Reading an interface, one mutation at a time: a small binder on holo-[acyl-carrier-protein] synthase

The surface at stake is a patch of helices studded with arginines, with one exposed tryptophan among them and a greasy pocket alongside. Acidic residues and a short stretch of strand line its far edge. It belongs to holo-[acyl-carrier-protein] synthase from an Aerophobetes bacterium, an enzyme that attaches the phosphopantetheine arm to acyl carrier protein. The binder is a minibinder of 87 residues, built mostly from helices. Every structure and every binding effect described here was computed, not measured in a laboratory.

Target sequence: MIKGIGIDMVEVDRLRHIIQRWGERARKRMFTPEELACATSRKQGEFIYLAGRFAAKEAVVKSLGQYTDWSEIEISRQENGSPRVTLKGKTKETARERKVKEILVTLSHTKTYAIAEAVALGENQ
Starting binder sequence: DDEDEEGMKEIYNIYKEVKKLKKDGDSEENKKKIAYLIGSLYILLYIFPGIEVEKLPNISEDTLKVVKKLIKLFKAGVEPKDFVNYL

Structure prediction before any mutation:
């Protein structure tokens, strides 16, 4: 059963400018250590990668219908290449209260934009 | 800290610029400028949503009032395209 859906799009250059201006504060507020380590290891496309995670996290938030701390959402990569959503802390509690069992995310990008969609799934009635 | 104050001041300055552009008219150029500024403002609110703004010693009351309002809208889930309706 679909409990919610969210979509978001972000300009890569806008995100790059803000991250470069605000440094570690921006990185730590918006991304998990694992996401940052992965982004840094790419050498090229770091900000495209981060924009994808930013868009995915916003889509996840919209699918839950409630503001959450973004550091509590982790977007990782599964063996088949698809993104995986892991929730922590109050965000995990929010998902549990809404009877969300799983959140599916997909994302895509160009050099200019990243877009993501999230579908919150729960128990069937 | 000093970065928190700079963040609040930047949020406030973006707010002021959006208000000025709204007064200047509804040209396509102004609409594009407003959209860009709102998008940047929205990302800044992700960076600074947990700031205890009342504890920042060098923040004017006008800045504090505006930033608190913007944080409230952000936490209520108001989307960027709708922020302009509240400014």
């Amino acid at each position: 059963m679909i409990k919610g859906i969210g979509i978001d799009m972000v300009e890569v250059d806008r995100l790059r400018h803000i991250i470069q201006r605000w440094g570690e504060r921006a990185r730590k507020r918006m991304f998990t250590p694992e996401e940052l380590a992965c982004a840094t290891s790419r050498k090229q496309g770091e900000f495209i990668y981060l924009a994808g995670r930013f868009a995915a996290k916003e889509a996840v938030v919209k699918s839950l219908g409630q503001y959450t701390d973004w550091s509590e959402i982790e977007i990782s990569r599964q063996e088949n290449g698809s993104p995986r959503v892991t929730l922590k802390g109050k965000t995990k509690e929010t998902a549990r209260e809404r009877k969300v069992k799983e959140i599916l995310v997909t994302l895509s990008h160009t050099k200019t934009y990243a877009i993501a969609e999230a579908v919150a799934l729960g128990e069937n009635q | 800290d000093d970065e928190d104050e700079e963040g609040m001041k930047e949020i406030y300055n973006i707010y002021k610029e959006v208000k000025k552009l709204k007064k200047d008219g509804d040209s396509e150029e102004n609409k594009k400028k407003i959209a860009y500024l709102i998008g940047s403002l929205y990302i800044l609110l992700y960076i600074f949503p947990g700031i205890e703004v009342e504890k920042l010693p060098n923040i004017s009351e006008d800045t504090l009032k505006v930033v608190k309002k913007l944080i409230k809208l952000f936490k209520a889930g108001v989307e960027p395209k709708d922020f302009v309706n509240y400014l």

In the starting model, two binder helices do most of the work. Helix 1 brings acidic residues, among them Asp4 and Glu10, to the target's Arg25 and Arg21, close to the target's Trp22. Helix 2 lays Ile43, Leu44, Ile47 and Phe48 over the target's greasy residues and Trp22. Further along, the binder's Phe74 and Lys75 rest against the target's Tyr67. Each round changes the best design so far, and a change is kept only if the prediction favors it.

How does Tyr46→His affect binding to the target? Position 46 sits in the middle of helix 2, where the tyrosine lies against the target's Phe54, Glu58 and Trp70 and hydrogen-bonds to Glu58. Binding is predicted to improve, so His46 is carried forward. The histidine keeps the hydrogen bond to Glu58 and the contacts with Phe54 and Trp70, and it adds Met30. Nearby, the binder's Tyr42 now meets Glu58 as well. A likely reason is that histidine is smaller than tyrosine yet still aromatic and polar, so it suits a site that is part greasy and part acidic.

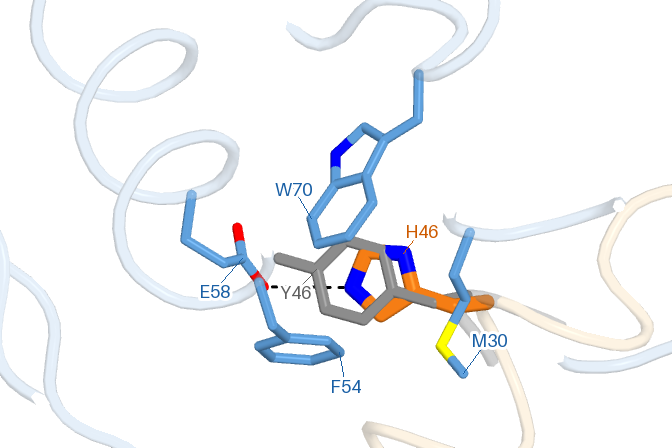
Tyr46→His beside the target's Met30, Phe54, Glu58 and Trp70, with the old side chain in gray, the new one in orange and the target's residues in blue. Each close-up shows one of several predicted models, with close polar atoms joined by dashes; some don't hold up in repeat predictions, and the text doesn't count them.

What's the binding verdict on Pro49→Asp? This residue is in the loop just after helix 2, and the proline only grazes the target's Arg29 and Tyr67. The verdict is stronger predicted binding, and Asp49 stays. The aspartate forms a salt bridge with Arg29 and a hydrogen bond with Tyr67. Elsewhere the binder's Glu3 gains Trp22 and Ile43 gains Met30, while Asp1 gives up its salt bridge with Arg25. The gain probably comes from placing a negative charge beside a positive one, where proline had nothing to offer.

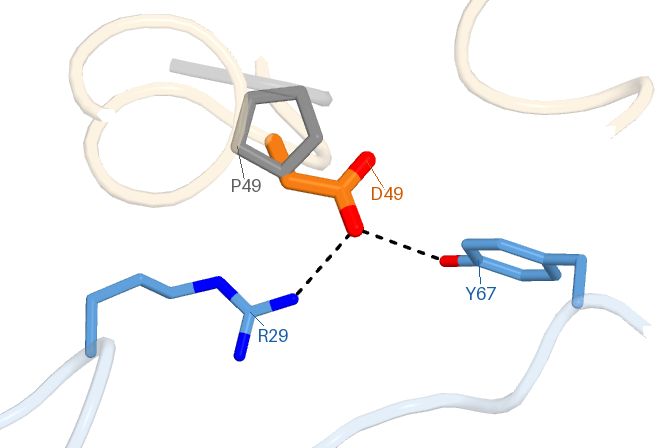
Pro49→Asp beside the target's Arg29 and Tyr67.

Which direction does the predicted affinity for the target move with Gly7→Asp? Glycine 7 is in helix 1, with no side chain to speak of, and it just touches the target's Trp22. The direction is downward, and by a large margin, so Gly7 is kept. Oddly, the new aspartate looks busy: it hydrogen-bonds to Trp22 and forms a salt bridge with Arg25. But the binder's Glu3 and Glu6 both come away from Trp22, and Glu6 also loses its salt bridge with Arg21. Perhaps a side chain here takes room its neighbors need, though the contacts alone don't account for so steep a fall.

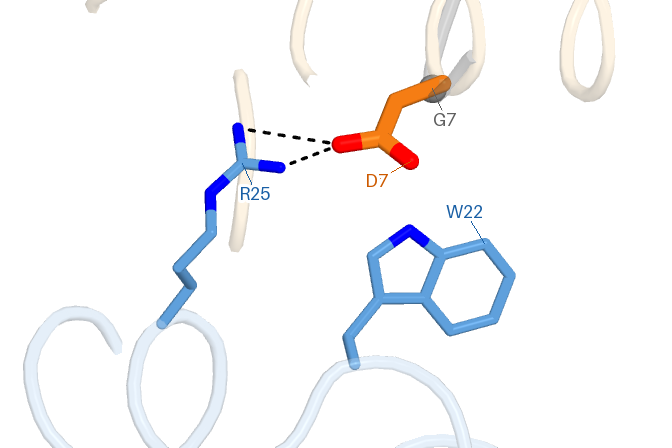
Gly7→Asp beside the target's Trp22 and Arg25.

Is this binder improved by Lys81→Glu? The lysine is in helix 4 and makes no steady contact with the target. It appears not; the prediction barely changes, and Lys81 stays. The glutamate makes no steady contact either. Even a full reversal of charge seems to matter little this far from the interface.

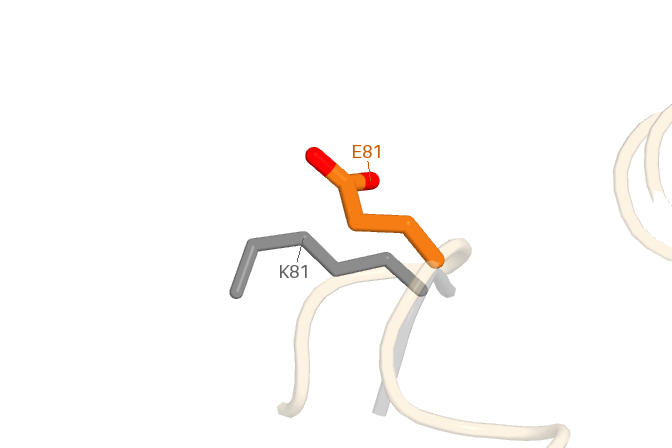
Lys81→Glu in helix 4, with no target residue close enough to be drawn.

Could I trouble you to assess whether Asp4→Glu/Glu6→Asp/Ile51→Val/Glu79→His turns this binder into a better or a worse one? In helix 1, Asp4 has a salt bridge with the target's Arg25, while Glu6 has one with Arg21 and also lies against Trp22. Loop residues Ile51 and Glu79 merely skim Arg25 and Lys62. The prediction says a better binder, and all four mutations are carried forward. Glu4 and Asp6 keep the contacts of the residues they replace, Val51 still skims Arg25, and His79 touches nothing steadily. Around them, the binder's Tyr42 and Ile43 reach Trp70 and His46 hydrogen-bonds to Tyr67, but Glu10 loses its salt bridge with Arg21 and Ile43 leaves Arg14 and Leu15. The acidic swaps keep their charge, which may be why they are tolerated; which mutation brings the gain can't be told.

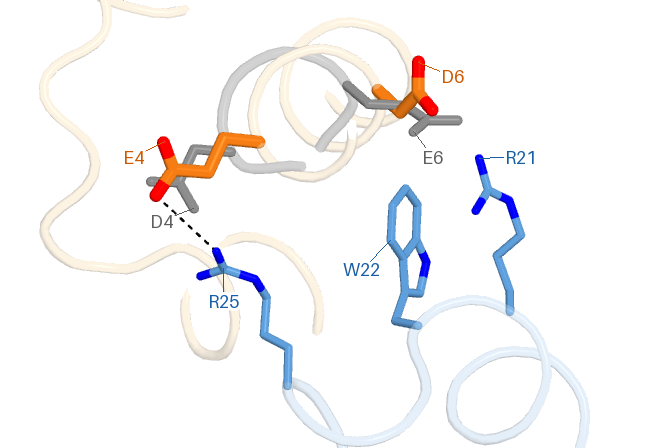
Asp4→Glu and Glu6→Asp beside the target's Arg21, Trp22 and Arg25.

How does Leu44→Ala/Phe48→Trp/Asp49→Gln/Val51→Ile affect binding to the target? In helix 2, Leu44 rests on the target's Trp22, and Phe48 covers both Trp22 and Arg25. In the loop, Asp49 and Val51 now lie only loosely near Arg29 and Arg25. Binding is predicted to suffer badly, and none of the four is kept. Trp48 holds the same two residues as the phenylalanine, Gln49 hydrogen-bonds to Tyr67, and Ile51 settles on Arg25. Ala44, however, touches nothing steadily, and the binder's Glu3 and Glu4 lose their salt bridges with Arg25. Alanine is probably too small to replace leucine against Trp22, but the four arrive together and the blame can't be divided.

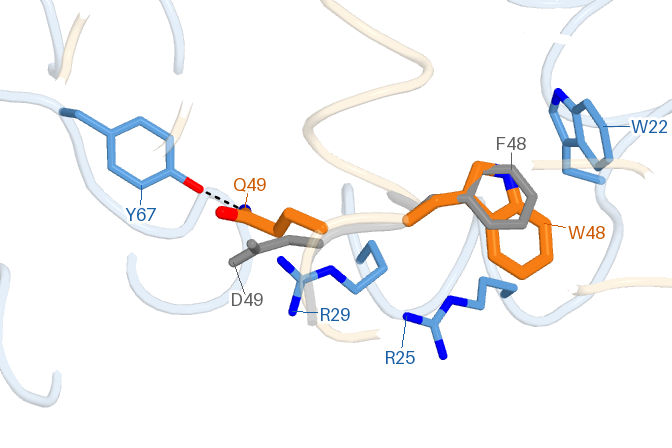
Phe48→Trp and Asp49→Gln beside the target's Trp22, Arg25, Arg29 and Tyr67.

What's the binding verdict on Ser40→Tyr/Tyr42→Trp/His46→Leu/Ile47→Trp? All four positions line helix 2. Ser40 lightly touches the target's Arg14 and Ile18. Tyr42 hydrogen-bonds to Glu58 and lies against Trp70. His46 hydrogen-bonds to Tyr67 and also meets Trp70, and Ile47 nestles among Trp22, Ala26, Arg29 and Met30. The verdict is far weaker predicted binding, and the best design so far stands. The model no longer settles on a reliable way of docking, so there are no new contacts to read. Three of the new side chains are bulkier than the old ones, and crowding along one helix is a reasonable guess.

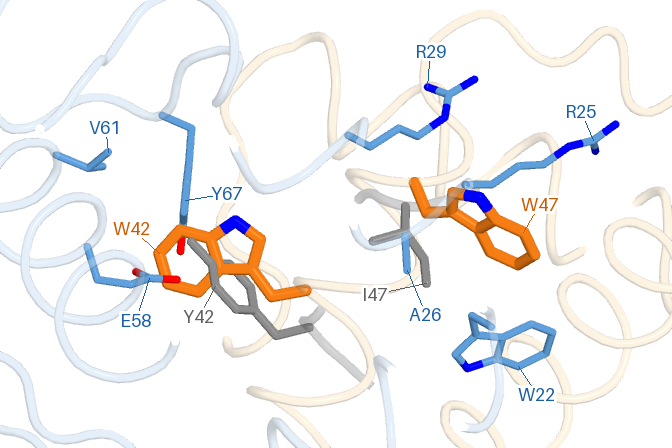
Ile47→Trp and Tyr42→Trp near the target's Trp22, Ala26, Arg29, Glu58 and Tyr67.

Which direction does the predicted affinity for the target move with Glu3→Tyr/Asp6→Gln/Phe48→Ala? In helix 1, Glu3 has a salt bridge with the target's Arg25 and touches Trp22, while Asp6 pairs with Arg21 and also meets Trp22. In helix 2, Phe48 lies over Trp22 and Arg25. The movement is sharply downward, and the three are dropped. Tyr3 keeps Trp22 but not Arg25, Gln6 only skirts Arg21, and Ala48 makes only slight contact. The binder's Glu10 does pick up Arg21 and His17, without rescuing the prediction. Two negative charges facing arginines and one aromatic ring are gone, and any of these losses could contribute.

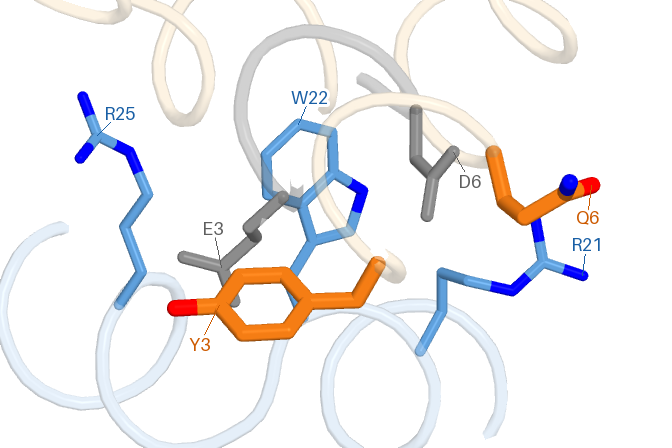
Glu3→Tyr and Asp6→Gln beside the target's Arg21, Trp22 and Arg25.

Is this binder improved by Tyr36→Arg/Tyr42→Arg/Phe83→Leu? Tyr36, at the start of helix 2, lies against the target's Glu11 and Arg14. Tyr42, further along, hydrogen-bonds to Glu58 and touches Trp70. Phe83, in helix 4, has no steady contact. It appears so: binding is predicted to be stronger, and all three mutations are carried forward. Arg42 forms salt bridges with the target's Asp8 and Glu58 and hydrogen-bonds to the backbone of Met9. Arg36 rests on Arg14, its own backbone hydrogen-bonding to that residue, and Leu83 still touches nothing steadily. There are costs, since Asp6 loses its salt bridge with Arg21 and His46 its hydrogen bond to Tyr67. A positive charge between two acids is the likeliest source of the gain, though this round alone can't prove it.

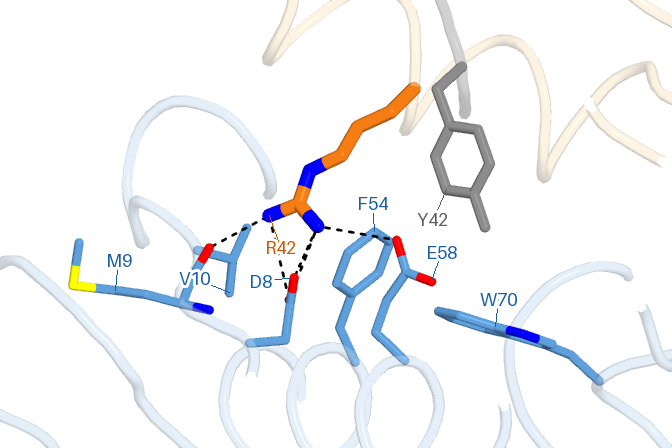
Tyr42→Arg beside the target's Asp8, Met9, Phe54, Glu58 and Trp70.

Could I trouble you to assess whether Asp1→Glu/Arg36→Leu/Phe48→Pro/Phe74→Met turns this binder into a better or a worse one? Asp1 has no steady contact. Arg36 rests on the target's Arg14, Phe48 covers Trp22 and Arg25, and Phe74, in helix 3, sits against Tyr67. The prediction is a much worse binder, so all four are discarded. No dependable docked arrangement emerges, and the new contacts can't be read. Proline is a poor fit for a helix and also removes the phenylalanine's ring, so Pro48 is a suspect, but nothing here isolates it.

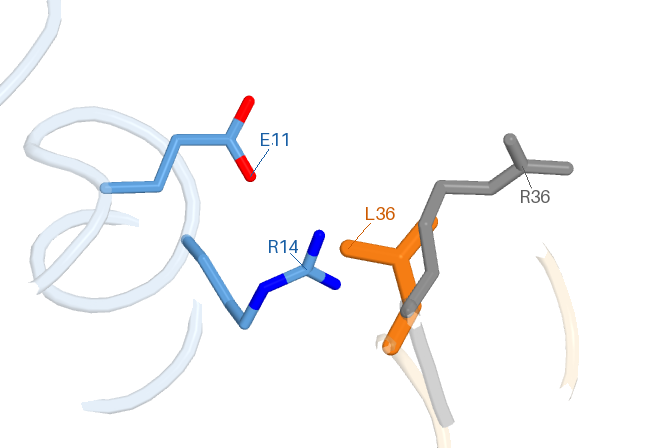
Arg36→Leu, laid onto the earlier design's pose, near the target's Glu11 and Arg14.

How does Arg42→Tyr affect binding to the target? The arginine holds salt bridges with the target's Asp8 and Glu58 and a hydrogen bond to the backbone of Met9. Binding is predicted to suffer severely, and Arg42 stays. The tyrosine hardly reaches Glu58, and the binder's Arg36 also loses its contacts with Arg14. With only one residue changed, the fall can be laid at position 42: a neutral side chain can't pair with two acids as arginine does.

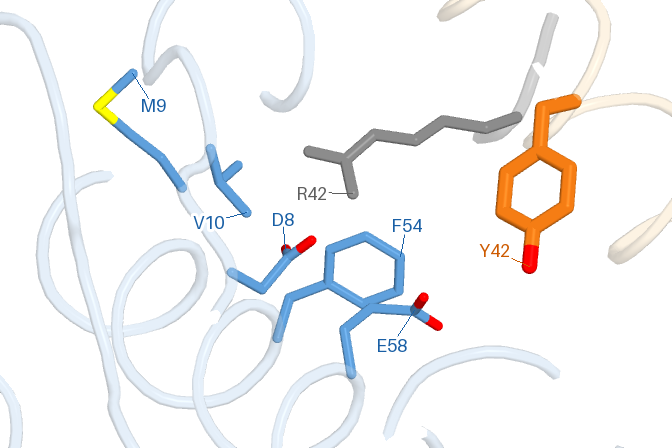
Arg42→Tyr beside the target's Asp8, Met9, Phe54 and Glu58.

What's the binding verdict on Glu4→Trp/Asp6→Ile/Gly39→Asp/Phe48→Tyr? Glu4 has a salt bridge with the target's Arg25, and Asp6 lies against Trp22. Gly39, in helix 2, only just meets Arg14, and Phe48 covers Trp22 and Arg25. The verdict is much weaker predicted binding, and the best design so far is unchanged. Trp4 touches Trp22 and Arg25, and Asp39 gains a salt bridge with Arg14, yet Ile6 hardly meets Arg21 and Tyr48 keeps only Trp22. The binder's Asp49 also trades its salt bridge with Arg29 for a backbone hydrogen bond. Swapping two acids for greasy side chains beside arginines is a plausible fault, though not a proven one.

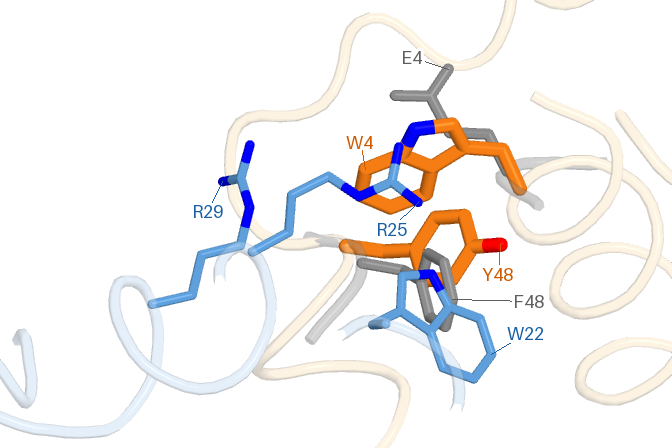
Glu4→Trp and Phe48→Tyr, with the old binder laid onto the new pose, beside the target's Trp22, Arg25 and Arg29.

Which direction does the predicted affinity for the target move with Glu3→Asp/Glu10→Leu/Leu44→Arg? Glu3 pairs with the target's Arg25 and touches Trp22, which Glu10 and Leu44 also contact. It moves steeply downward, and the three are set aside. The model again fails to place the binder reliably, leaving no contacts to interpret. Arg44 puts a charge where a greasy side chain had met Trp22, which may hurt, but the other two changes can't be cleared.

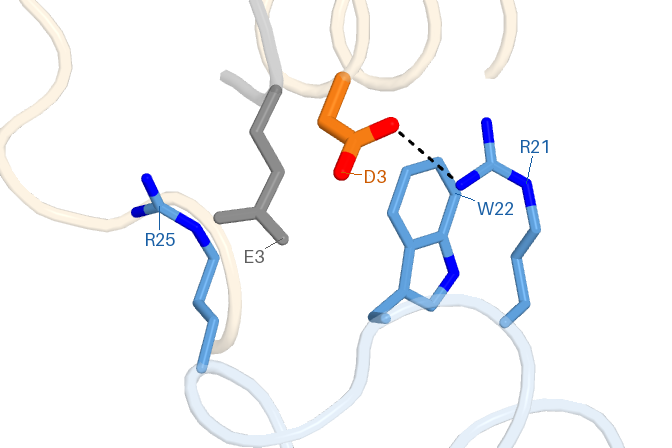
Glu3→Asp near the target's Arg21, Trp22 and Arg25.

Is this binder improved by Arg42→Leu/His46→Ser/Gly50→Ala/Phe74→Ser? Arg42 pairs with the target's Asp8 and Glu58. His46 hydrogen-bonds to Glu58 and touches Met30, Phe54 and Trp70. Gly50, in the loop, comes close to Arg29, and Phe74 sits against Tyr67. It appears not; predicted binding worsens greatly, and nothing is kept. Leu42 and Ala50 make no steady contact, Ser74 scarcely meets Tyr67, and Ser46 keeps Trp70 while its backbone hydrogen-bonds to Arg29. Leucine, like tyrosine, can't supply the charge at position 42, which probably explains part of the loss.

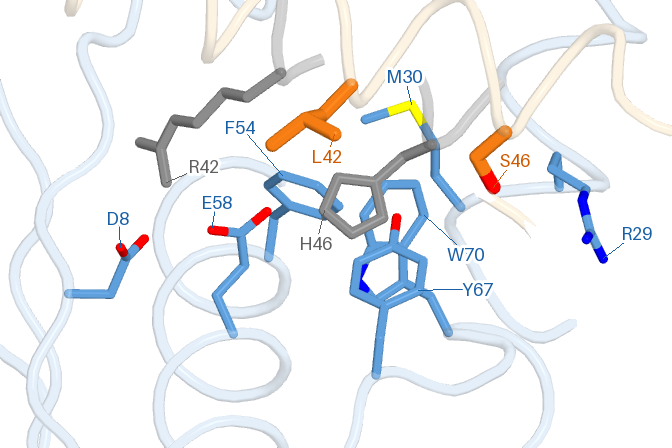
His46→Ser and Arg42→Leu near the target's Asp8, Met30, Phe54, Glu58 and Trp70.

Could I trouble you to assess whether Arg36→Tyr turns this binder into a better or a worse one? Arg36 rests on the target's Arg14 and hydrogen-bonds to it through its backbone. Neither, says the prediction; the two are comparable, and Arg36 stays. Tyr36 makes the same two contacts, and the binder's Arg42 additionally touches Phe54. A hydrogen bond made by the backbone depends little on which side chain is present, which fits the result.

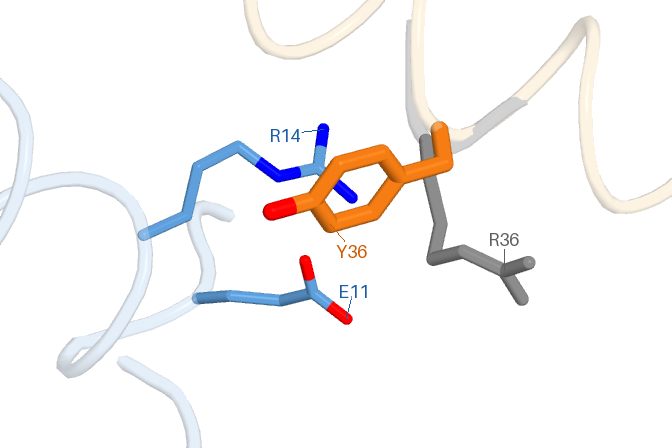
Arg36→Tyr beside the target's Glu11 and Arg14.

How does His46→Tyr affect binding to the target? The histidine hydrogen-bonds to the target's Glu58 and touches Met30, Phe54 and Trp70. Binding is predicted to suffer, plainly though not drastically, and His46 stays. Tyrosine keeps Glu58 and Trp70 but loses Met30 and Phe54. The smaller ring again seems the better fit, now with Arg42 next door.

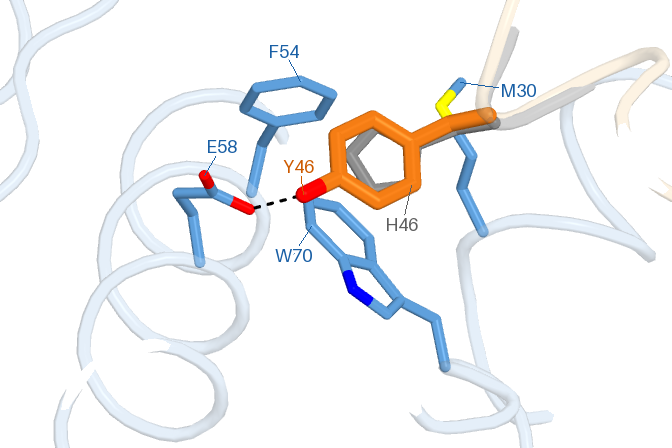
His46→Tyr beside the target's Met30, Phe54, Glu58 and Trp70.

What's the binding verdict on Gly7→Phe/Glu10→Asp/Phe48→Val? Gly7 touches the target's Trp22 only faintly, Glu10 lies against it, and Phe48 covers Trp22 and Arg25. The verdict is far weaker predicted binding, and all three are rejected. Phe7 reaches Trp22 and Arg25, and Asp10 gains a salt bridge with Arg21, but Val48 makes no steady contact. The binder's Ile47 also leaves Trp22 and Arg25, and Asp49 ends up near the target's Asp69, a like charge. Valine is smaller than phenylalanine and has no ring, a likely part of the problem, although Phe7 may share it.

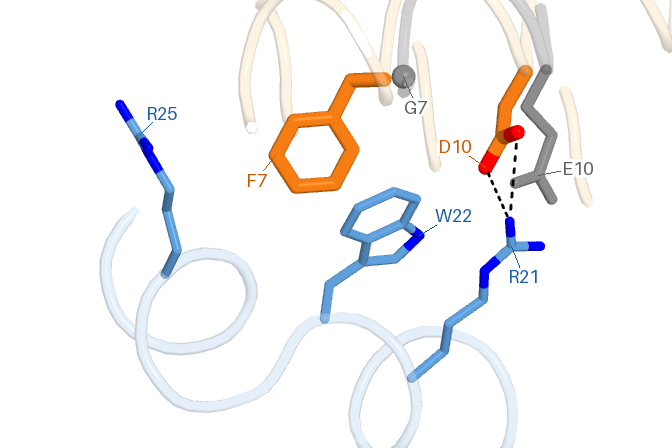
Gly7→Phe and Glu10→Asp beside the target's Arg21, Trp22 and Arg25.

The best design overall is therefore the one that first carried Arg36, Arg42 and Leu83, together with the earlier His46, Asp49, Glu4, Asp6, Val51 and His79. It is predicted to bind far better than the starting design, and its modelled interface is a confident one.

Final binder sequence: DDEEEDGMKEIYNIYKEVKKLKKDGDSEENKKKIARLIGSLRILLHIFDGVEVEKLPNISEDTLKVVKKLIKLFKAGVHPKDLVNYL

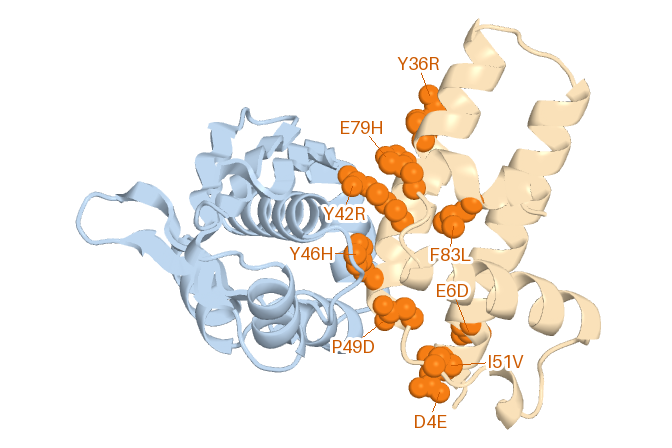
The whole final complex, with the target in pale blue, the binder in pale orange and the side chains that differ from the start as orange spheres.

What, then, does this target want from a binder? The clearest answer is at position 42, where the predictions favor arginine, placed to pair with the target's Asp8 and Glu58; returning to tyrosine alone is costly. Position 46 favors histidine, which comes out ahead of tyrosine in both direct comparisons. Position 49 favors aspartate over proline, facing Arg29 and Tyr67.

Along helix 1, acidic residues at 3, 4 and 6 suit the target's arginines, and aspartate and glutamate both serve at 4 and 6. Around Trp22, the predictions favor keeping leucine at 44 and phenylalanine at 48, with Ile43 and Ile47 filling the greasy ground beside them. Every replacement tried at 44 or 48 sits in a round that fails, but always with other mutations, so that advice is firm only as a pattern. The same caution applies to Phe74 against Tyr67.

Some positions are forgiving: 36 accepts arginine or tyrosine, and 81 accepts either charge. What the predictions advise against is a side chain at Gly7, where aspartate alone is harmful, and a neutral residue at 42. They also give no support to loading helix 2 with several bulky residues at once. Finally, a new contact is not a gain in itself: several failed rounds add salt bridges while the contacts around them come apart.